# A minibinder for a Tepidiphilus thiol:disulfide interchange protein

The target is a thiol:disulfide interchange protein from Tepidiphilus.

Target sequence: MRQGRKRMAWWAGLGLVWTLTAAGETSVVSGGEAAWPEFGQERSAGAERVDFSRLPLERAIAMVHGAGARKIVSFEDPNCAYCKKLMRELEAVDDVTVYVFLYPILEGDSWEKSRQIWCAPDRARAWRAWMLEGKEPASASPGCDASALEHNLALGRRLGISVVPTIVLPSGRRIPGLIRAPDLMDFLSRER

Starting binder: NEELKRKLEELKEAKDAGDLEAARELFVQIVKELPNSKDPELIEILDEASKTFIEALKREIAK

Predicted starting complex, target first:
Amino acid sequence: MRQGRKRMAWWAGLGLVWTLTAAGETSVVSGGEAAWPEFGQERSAGAERVDFSRLPLERAIAMVHGAGARKIVSFEDPNCAYCKKLMRELEAVDDVTVYVFLYPILEGDSWEKSRQIWCAPDRARAWRAWMLEGKEPASASPGCDASALEHNLALGRRLGISVVPTIVLPSGRRIPGLIRAPDLMDFLSRER
Amino acid sequence: NEELKRKLEELKEAKDAGDLEAARELFVQIVKELPNSKDPELIEILDEASKTFIEALKREIAK
């Protein structure tokens, strides 16, 4: 019944004390880590390329042009005037699939509009109709899972995307703001 | 706006220096100022900034 009477007490006491030191301080260290990757850190200043192969394209709206063999990504907000202008530019681009990540970072109803479009039965059609023609999307169904939007905001933040539109080329190079169709086609012919 | 014009000149300098990361950062700063501008002068600044960044990117790819 005195199993580990003095030695166990010493081990338990010493272990608890140093466990508290490690556990308490280790848990708190997580706060400093979260503050570092936010912005102005290595990603926004140093990283020139996104890893395109790791982009979660299932959370994007696939806008297919022609055969759609070439892929680009675009982060866009439904109330972004330059995003609407980009849509018109892309009408002239052939043989590309534009993966649009809904990225509601502008003021107004950007979140709700994004949710309505993501929840549409045909997302590509709803997106095109809104961006090109201003056709109001239907109310989102009550059962729609719009968690993709929260994931897109987290993804864009992690990648340091602070403006819309932002295009990501297959090479992982980023183009903030508007690009004209001739320039985009030129990059797609040069980069693989 | 004078600050945006100054940033545009810095972007052109970054392009001429072959500093793509500086060019990209300056272009992002310009775009952040004017997300939905209808002012013709500001639209012209954005268009010139876009052309300047595209040239910087083309130079980087040609290396």
């Amino acid at each position: 019944m005195r199993q580990g009477r003095k030695r166990m007490a010493w081990w338990a006491g010493l272990g608890l004390v140093w466990t508290l030191t490690a556990a308490g301080e280790t848990s708190v260290v997580s706060g400093g880590e979260a503050a570092w990757p936010e912005f102005g850190q290595e990603r926004s200043a140093g990283a020139e390329r996104v890893d395109f192969s790791r982009l979660p394209l299932e959370r994007a709206i696939a806008m297919v042009h022609g055969a759609g063999a070439r892929k680009i990504v675009s982060f866009e907000d439904p109330n972004c005037a330059y995003c609407k202008k980009l849509m018109r530019e892309l009408e002239a681009v052939d043989d590309v699939t534009v993966y649009v990540f809904l990225y509601p970072i502008l003021e107004g109803d950007s979140w709700e509009k994004s949710r309505q479009i993501w929840c549409a039965p045909d997302r590509a059609r709803a997106w095109r109709a809104w961006m090109l023609e201003g056709k109001e999307p239907a109310s989102a169904s009550p059962g729609c899972d719009a968690s993709a939007l929260e994931h897109n905001l987290a993804l864009g933040r992690r990648l340091g995307i602070s403006v819309v539109p932002t295009i990501v080329l297959p090479s992982g190079r980023r183009i903030p703001g508007l690009i004209r169709a001739p320039d985009l086609m030129d990059f797609l012919s040069r980069e693989r | 706006n004078e600050e945006l014009k100054r940033k545009l000149e810095e972007l052109k300098e970054a392009k001429d220096a072959g500093d793509l990361e500086a060019a990209r950062e300056l272009f992002v700063q310009i775009v952040k100022e004017l997300p939905n501008s209808k002012d013709p002068e500001l639209i012209e600044i954005l268009d010139e900034a876009s052309k300047t960044f595209i040239e910087a990117l083309k130079r980087e790819i040609a290396k």

Every structure and binding effect described here is a computational prediction, not a measurement.

## Helices 2 and 3

Mutant 1 changes the starting binder, our first running best, by swapping K to R at position 32 and I to L at position 54. K32, on helix 2, rests against target S162 and V163, while I54, on helix 3, sits among target I175, I179, D183 and F187.

With the running best as the baseline, the pair lowers predicted affinity and is dropped. The mutant cannot be placed reliably on the target, so its contacts offer no explanation. Both swaps preserve chemical class, which suggests that shape matters at one or both sites.

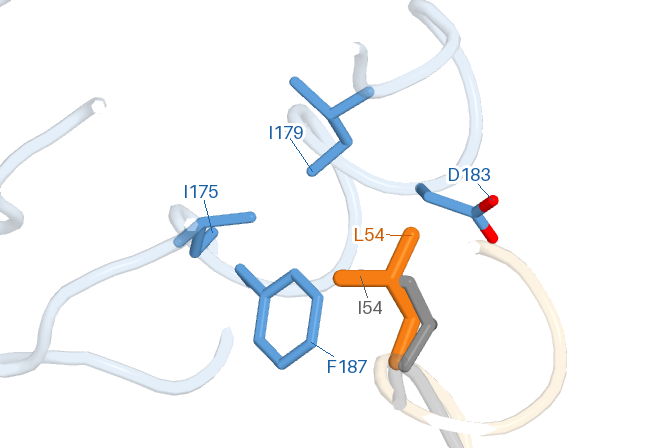
I to L at position 54, with the old side chain gray, the new one orange, and target I175, I179, D183 and F187 blue. In every panel, a dashed line is a polar contact in that particular model; the text goes by what most predictions agree on, which may be fewer bonds.

Mutant 2 swaps E to A at position 21 and R to L at position 24, both on helix 2. E21 only grazes target A45, G46 and A47. R24 lies against target P176, close to the like charge of target R174.

The thing to know about this pair is that it leaves the predicted interaction about the same, so it is not kept. A21 meets target R43, and L24 meets target G46 and P176. Removing the charge repulsion is apparently not enough.

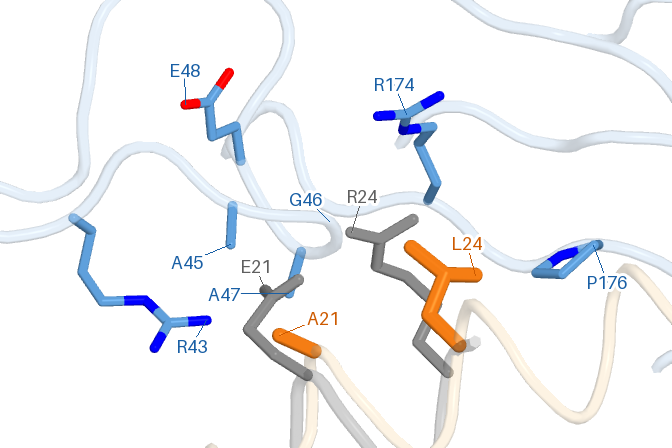
R to L at position 24 and E to A at position 21, with target R43, G46, R174 and P176.

Mutant 3 combines F to Y at position 53 with I to L at position 54. F53 covers target I175 and P176, next to the largely nonpolar patch that holds I54.

The computed outcome for engagement of the target is a loss, and the running best stands. No dependable bound structure emerges. The added hydroxyl may be awkward on a nonpolar surface, but the leucine shared with mutant 1 could equally be responsible.

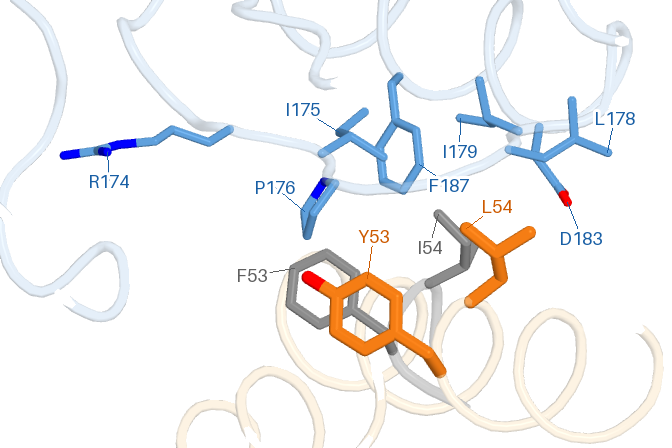
F to Y at position 53 and I to L at position 54, with target I175, P176, I179 and F187.

Mutant 4 swaps F to M at position 53 and I to M at position 54, replacing neighbors that both touch target I175.

From what the model says, the pair likely diminishes binding, and it is set aside. The binder's placement is again uncertain. Methionine is nonpolar but flexible, so this patch may need the firmer shape of a ring or a branched chain.

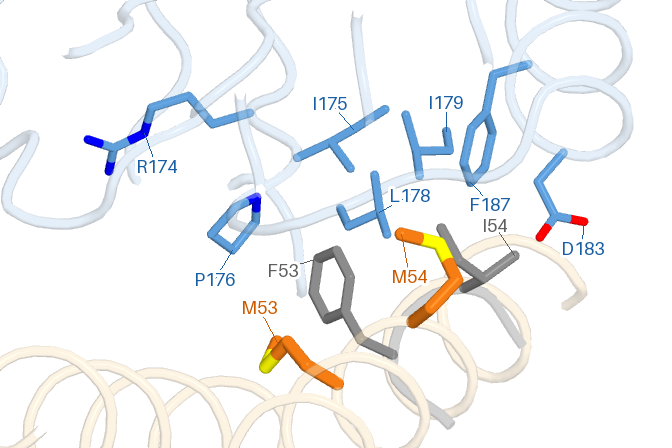
F to M at position 53 and I to M at position 54, with target I175, P176, I179 and F187.

Mutant 5 makes a single swap, I to H at position 54, where isoleucine contacts target I175, I179, D183 and F187.

Relative to the running best, histidine lowers predicted affinity, so isoleucine stays. There is no trustworthy arrangement to inspect, but this time the loss belongs to position 54 alone. A flat, polar ring plausibly suits the patch poorly, and the leucine and methionine mutants are consistent with a preference for isoleucine's shape.

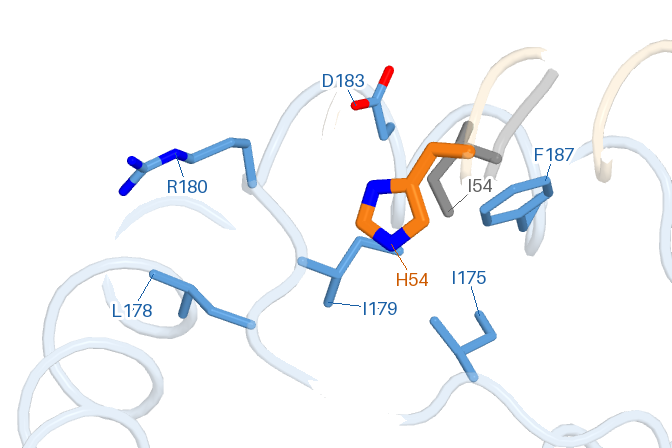
I to H at position 54, with target I175, I179, D183 and F187.

## Opposite the target strand from R173 to P176

Mutant 6 swaps E to A at position 21 and R to F at position 24. As before, E21 skims target A45 to A47, and R24 touches target P176 near R174.

The thing to know here is that the pair greatly strengthens the predicted interaction, and both swaps enter the running best. F24 spreads across target A45, G46, R174 and P176, while A21 hardly reaches target A47. This mutant differs from mutant 2 only at position 24, so phenylalanine accounts for the gap between them. Its broad ring probably fills space that leucine cannot and can lie alongside the target's arginine.

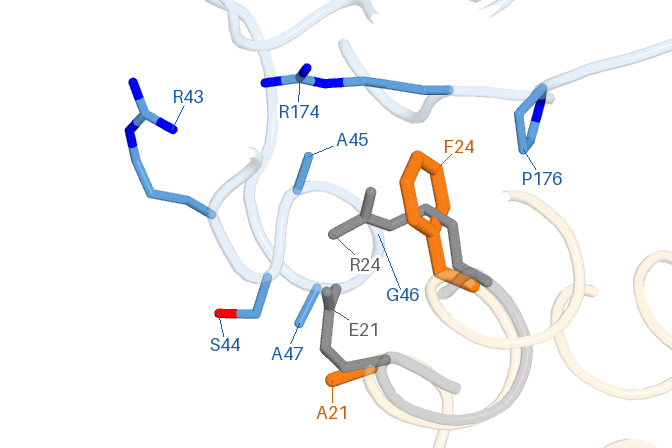
R to F at position 24 and E to A at position 21, with target A45, G46, A47, R174 and P176.

Mutant 7 swaps L to Y at position 20 and L to W at position 57. L20, on helix 2, brushes target G46 and R173. L57, on helix 3, leans on target I175 and F187.

The predicted outcome for engagement is a loss, and both leucines remain. Y20 makes only glancing contact, while W57 additionally reaches target L169, R173 and R174. However, binder F53 and I54 lose target I175, and binder S50 loses its hydrogen bond to the backbone of target L178. The added bulk may lever helix 3 out of position.

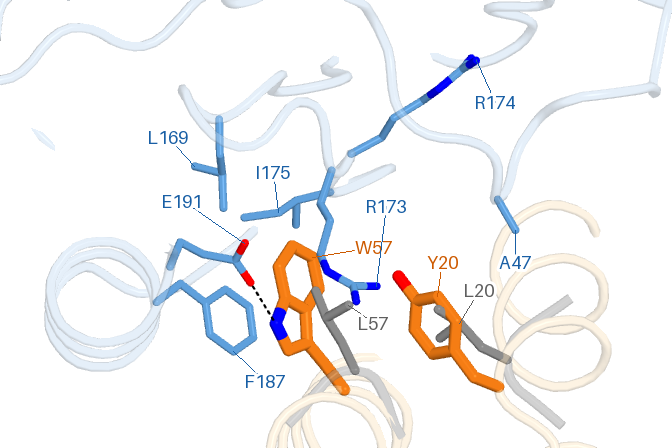
L to W at position 57 and L to Y at position 20, with target L169, R173, R174, I175 and F187.

Mutant 8 swaps F to Q at position 27 on helix 2, where the ring lies over target P176 and G177.

From what the model says, this swap likely enhances binding by a large margin, and it joins the running best. Q27 still touches target P176 and now hydrogen bonds to its backbone. Elsewhere, binder D47 gains a salt bridge with target K85. A slimmer, flexible, neutral chain may fit here better than a ring, though this mutant cannot separate fit from hydrogen bonding.

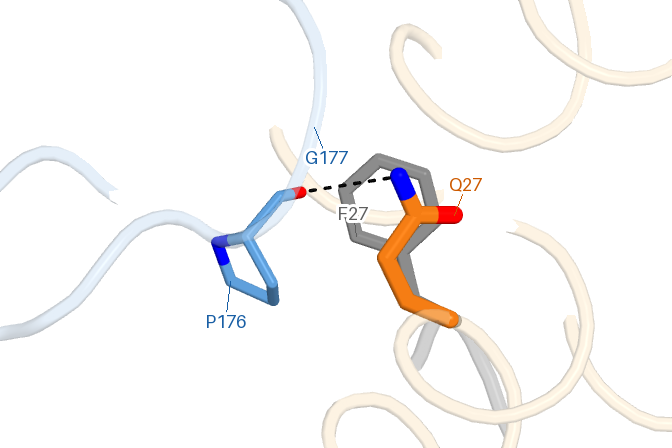
F to Q at position 27, with target P176 and G177.

Mutant 9 swaps Q to R at position 27, replacing the glutamine bonded to the backbone of target P176.

With the running best as the baseline, arginine lowers expected affinity, so Q27 stays. R27 hydrogen bonds to the backbones of target P176 and L178. Binder K58 gains a salt bridge with target D186, but binder D47 loses its bridge with target K85. Arginine's length and the cost of burying its charge may outweigh the added bonds.

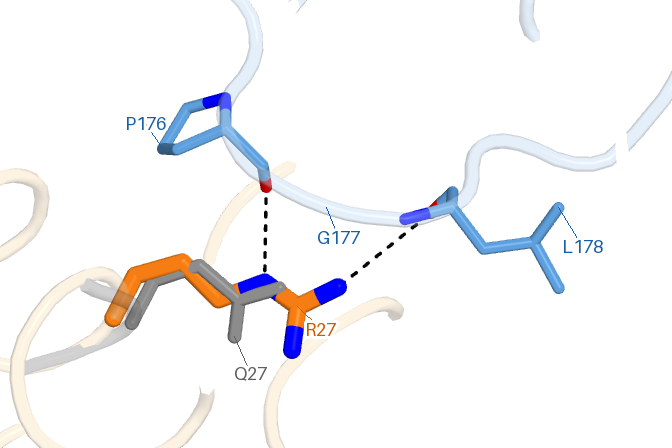
Q to R at position 27, with target P176, G177 and L178.

Mutant 10 swaps Q to M at position 27 and S to A at position 50. Both old side chains hydrogen bond to the target backbone, Q27 at P176 and S50 at L178.

The point about this pair is that it leaves the modelled interaction about as strong as before, and it is not adopted. M27 and A50 touch the same partners without those bonds, while new hydrogen bonds link binder K32 to target S162 and the backbone of binder P35 to target Y82. These may compensate, but the result also suggests that position 27 depends more on a slim, neutral chain than on a hydrogen bond.

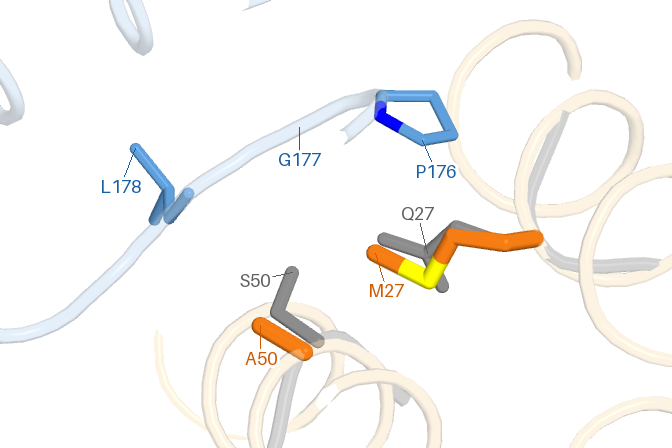
Q to M at position 27 and S to A at position 50, with target P176, G177 and L178.

## The flanks near target R43 and Y82

Mutant 11 swaps A to D at position 21 and E to W at position 25, both on helix 2. In the running best, A21 touches target R43, and E25 has no lasting target partner.

The computed outcome for engagement is essentially no change, so neither swap is kept. D21 contacts target S44 and hydrogen bonds to the backbones of target G46 and A47, while W25 lies against target R43. Contacts at this edge may only repay the cost of displacing water and ordering side chains.

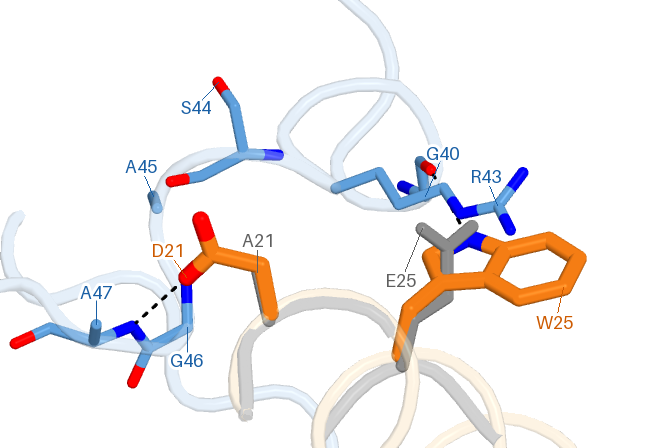
A to D at position 21 and E to W at position 25, with target R43, S44, G46 and A47.

Mutant 12 swaps S to P at position 37, in the loop between helices 2 and 3, and L to Y at position 46, on helix 3. S37 scarcely reaches target Y82, whereas L46 rests against it.

According to the model, the pair likely enhances binding, and both swaps pass into the running best. P37 and Y46 now each press against target Y82. Proline may steady the loop, and tyrosine offers an aromatic partner for the target's ring, but their contributions cannot be separated.

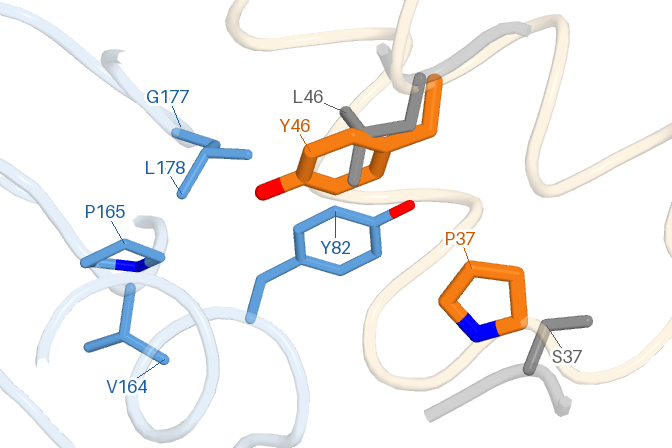
L to Y at position 46 and S to P at position 37, with target Y82, V164, P165 and L178.

## The far end of helix 3 and the face of helix 2

Mutant 13 swaps K to F at position 58 and I to Y at position 61. Both old residues touch target F187. K58 also forms a salt bridge with target D183, and I61 contacts target R173.

Against the running best, the pair keeps predicted affinity near baseline and is not carried forward. F58 lies against target D183, D186, F187 and R190, and Y61 hydrogen bonds to target S171 and E191. The broader contact may merely offset the salt bridge given up at position 58.

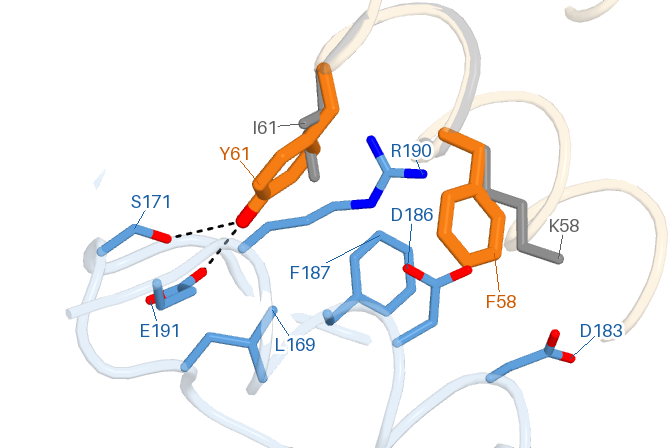
I to Y at position 61 and K to F at position 58, with target S171, D183, F187, R190 and E191.

Mutant 14 swaps V to T at position 28 and I to V at position 61. V28, on helix 2, touches target P176, and I61 touches target R173 and F187.

The thing to know is that these swaps leave predicted binding much as it is, so the running best stands. T28 contacts target V163 instead, V61 keeps its partners and adds target R190, and binder Y46 gains a hydrogen bond to the backbone of target L178. Both swaps preserve branching near the backbone, which may explain the tolerance.

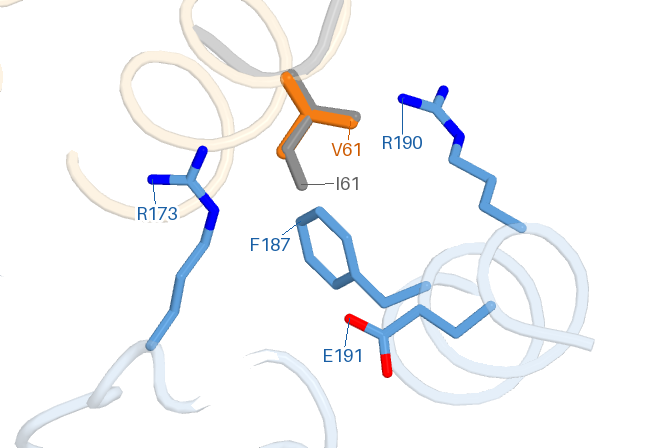
I to V at position 61, with target R173, F187 and R190.

Mutant 15 swaps F to Y at position 24 and K to E at position 38. F24 sits against target G46, R174 and P176, while K38, in the loop, makes no consistent target contact.

The predicted outcome for engagement is no appreciable change, and neither swap is retained. Y24 keeps the same partners, supporting the idea that the aromatic ring is what matters. E38 also lacks a steady partner, which probably explains why the charge reversal is tolerated.

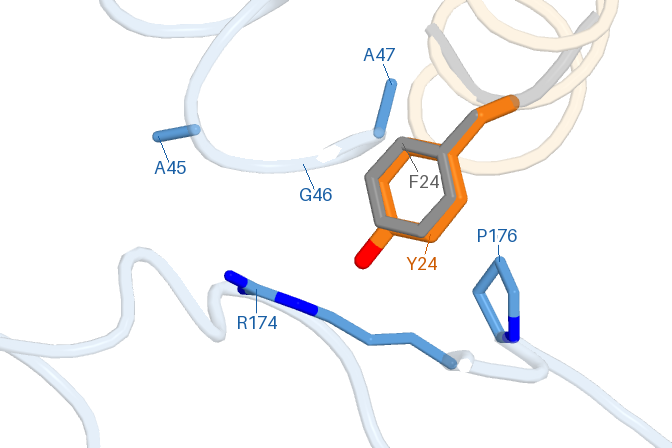
F to Y at position 24, with target G46, R174 and P176.

Mutant 16 swaps L to I at position 57 and E to D at position 60. L57 contacts target R173, I175 and F187, while E60 only brushes target R173.

From what the model says, the pair likely has little effect on binding, and it is not kept. I57 holds the same partners, and D60 forms a salt bridge with target R173. Meanwhile, binder I54 loses target I175 and binder I61 loses target R173, so gains and losses may cancel.

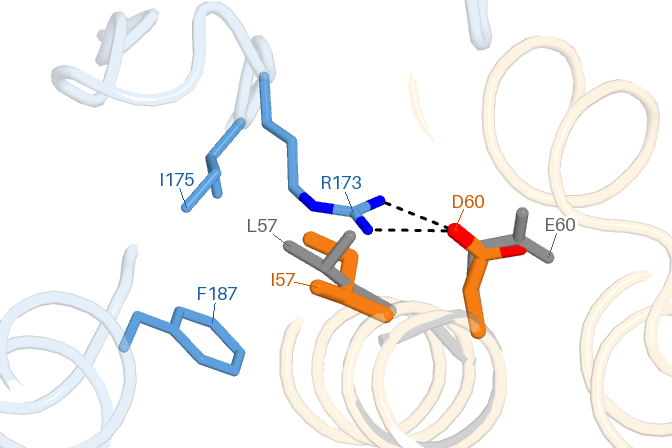
L to I at position 57 and E to D at position 60, with target R173, I175 and F187.

## The whole interface

The best design overall is mutant 12, which is predicted to bind far better than the start and has a confidently modelled interface. It carries E to A at position 21, R to F at position 24, F to Q at position 27, S to P at position 37 and L to Y at position 46.

Final binder: NEELKRKLEELKEAKDAGDLAAAFELQVQIVKELPNPKDPELIEIYDEASKTFIEALKREIAK

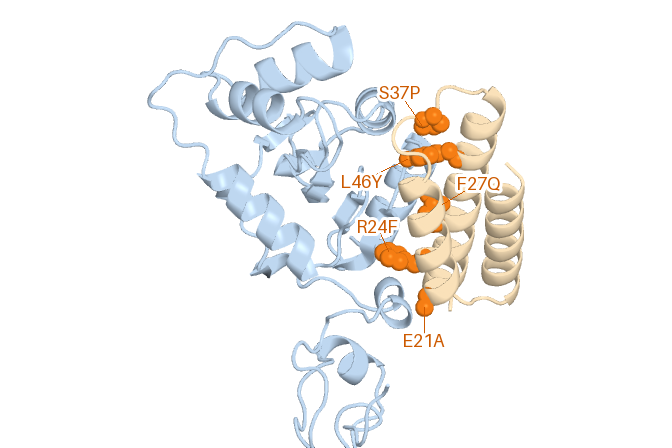
The final complex, with the target pale blue, the binder pale orange and the side chains that differ from the start as orange spheres.

On helix 2, the predictions favor an aromatic ring at position 24, beside target R174 and P176, and a slim, neutral chain such as glutamine at position 27, rather than phenylalanine or arginine. Around target Y82, they favor binder P37 and Y46 together. The model supports that flank with binder N36, which hydrogen bonds to the target backbone at N79 and A81, and binder D47, which engages target Y82 and K85.

On helix 3, the predictions favor keeping the nonpolar F53, I54 and a medium-sized aliphatic residue at position 57 over the surface formed by target I175, P176, I179 and F187. They argue against replacing I54 and against enlarging positions 20 and 57 together. Binder positions 21, 25, 58, 60 and 61 appear more permissive, but the extra contacts tried there bring no clear gain in predicted affinity.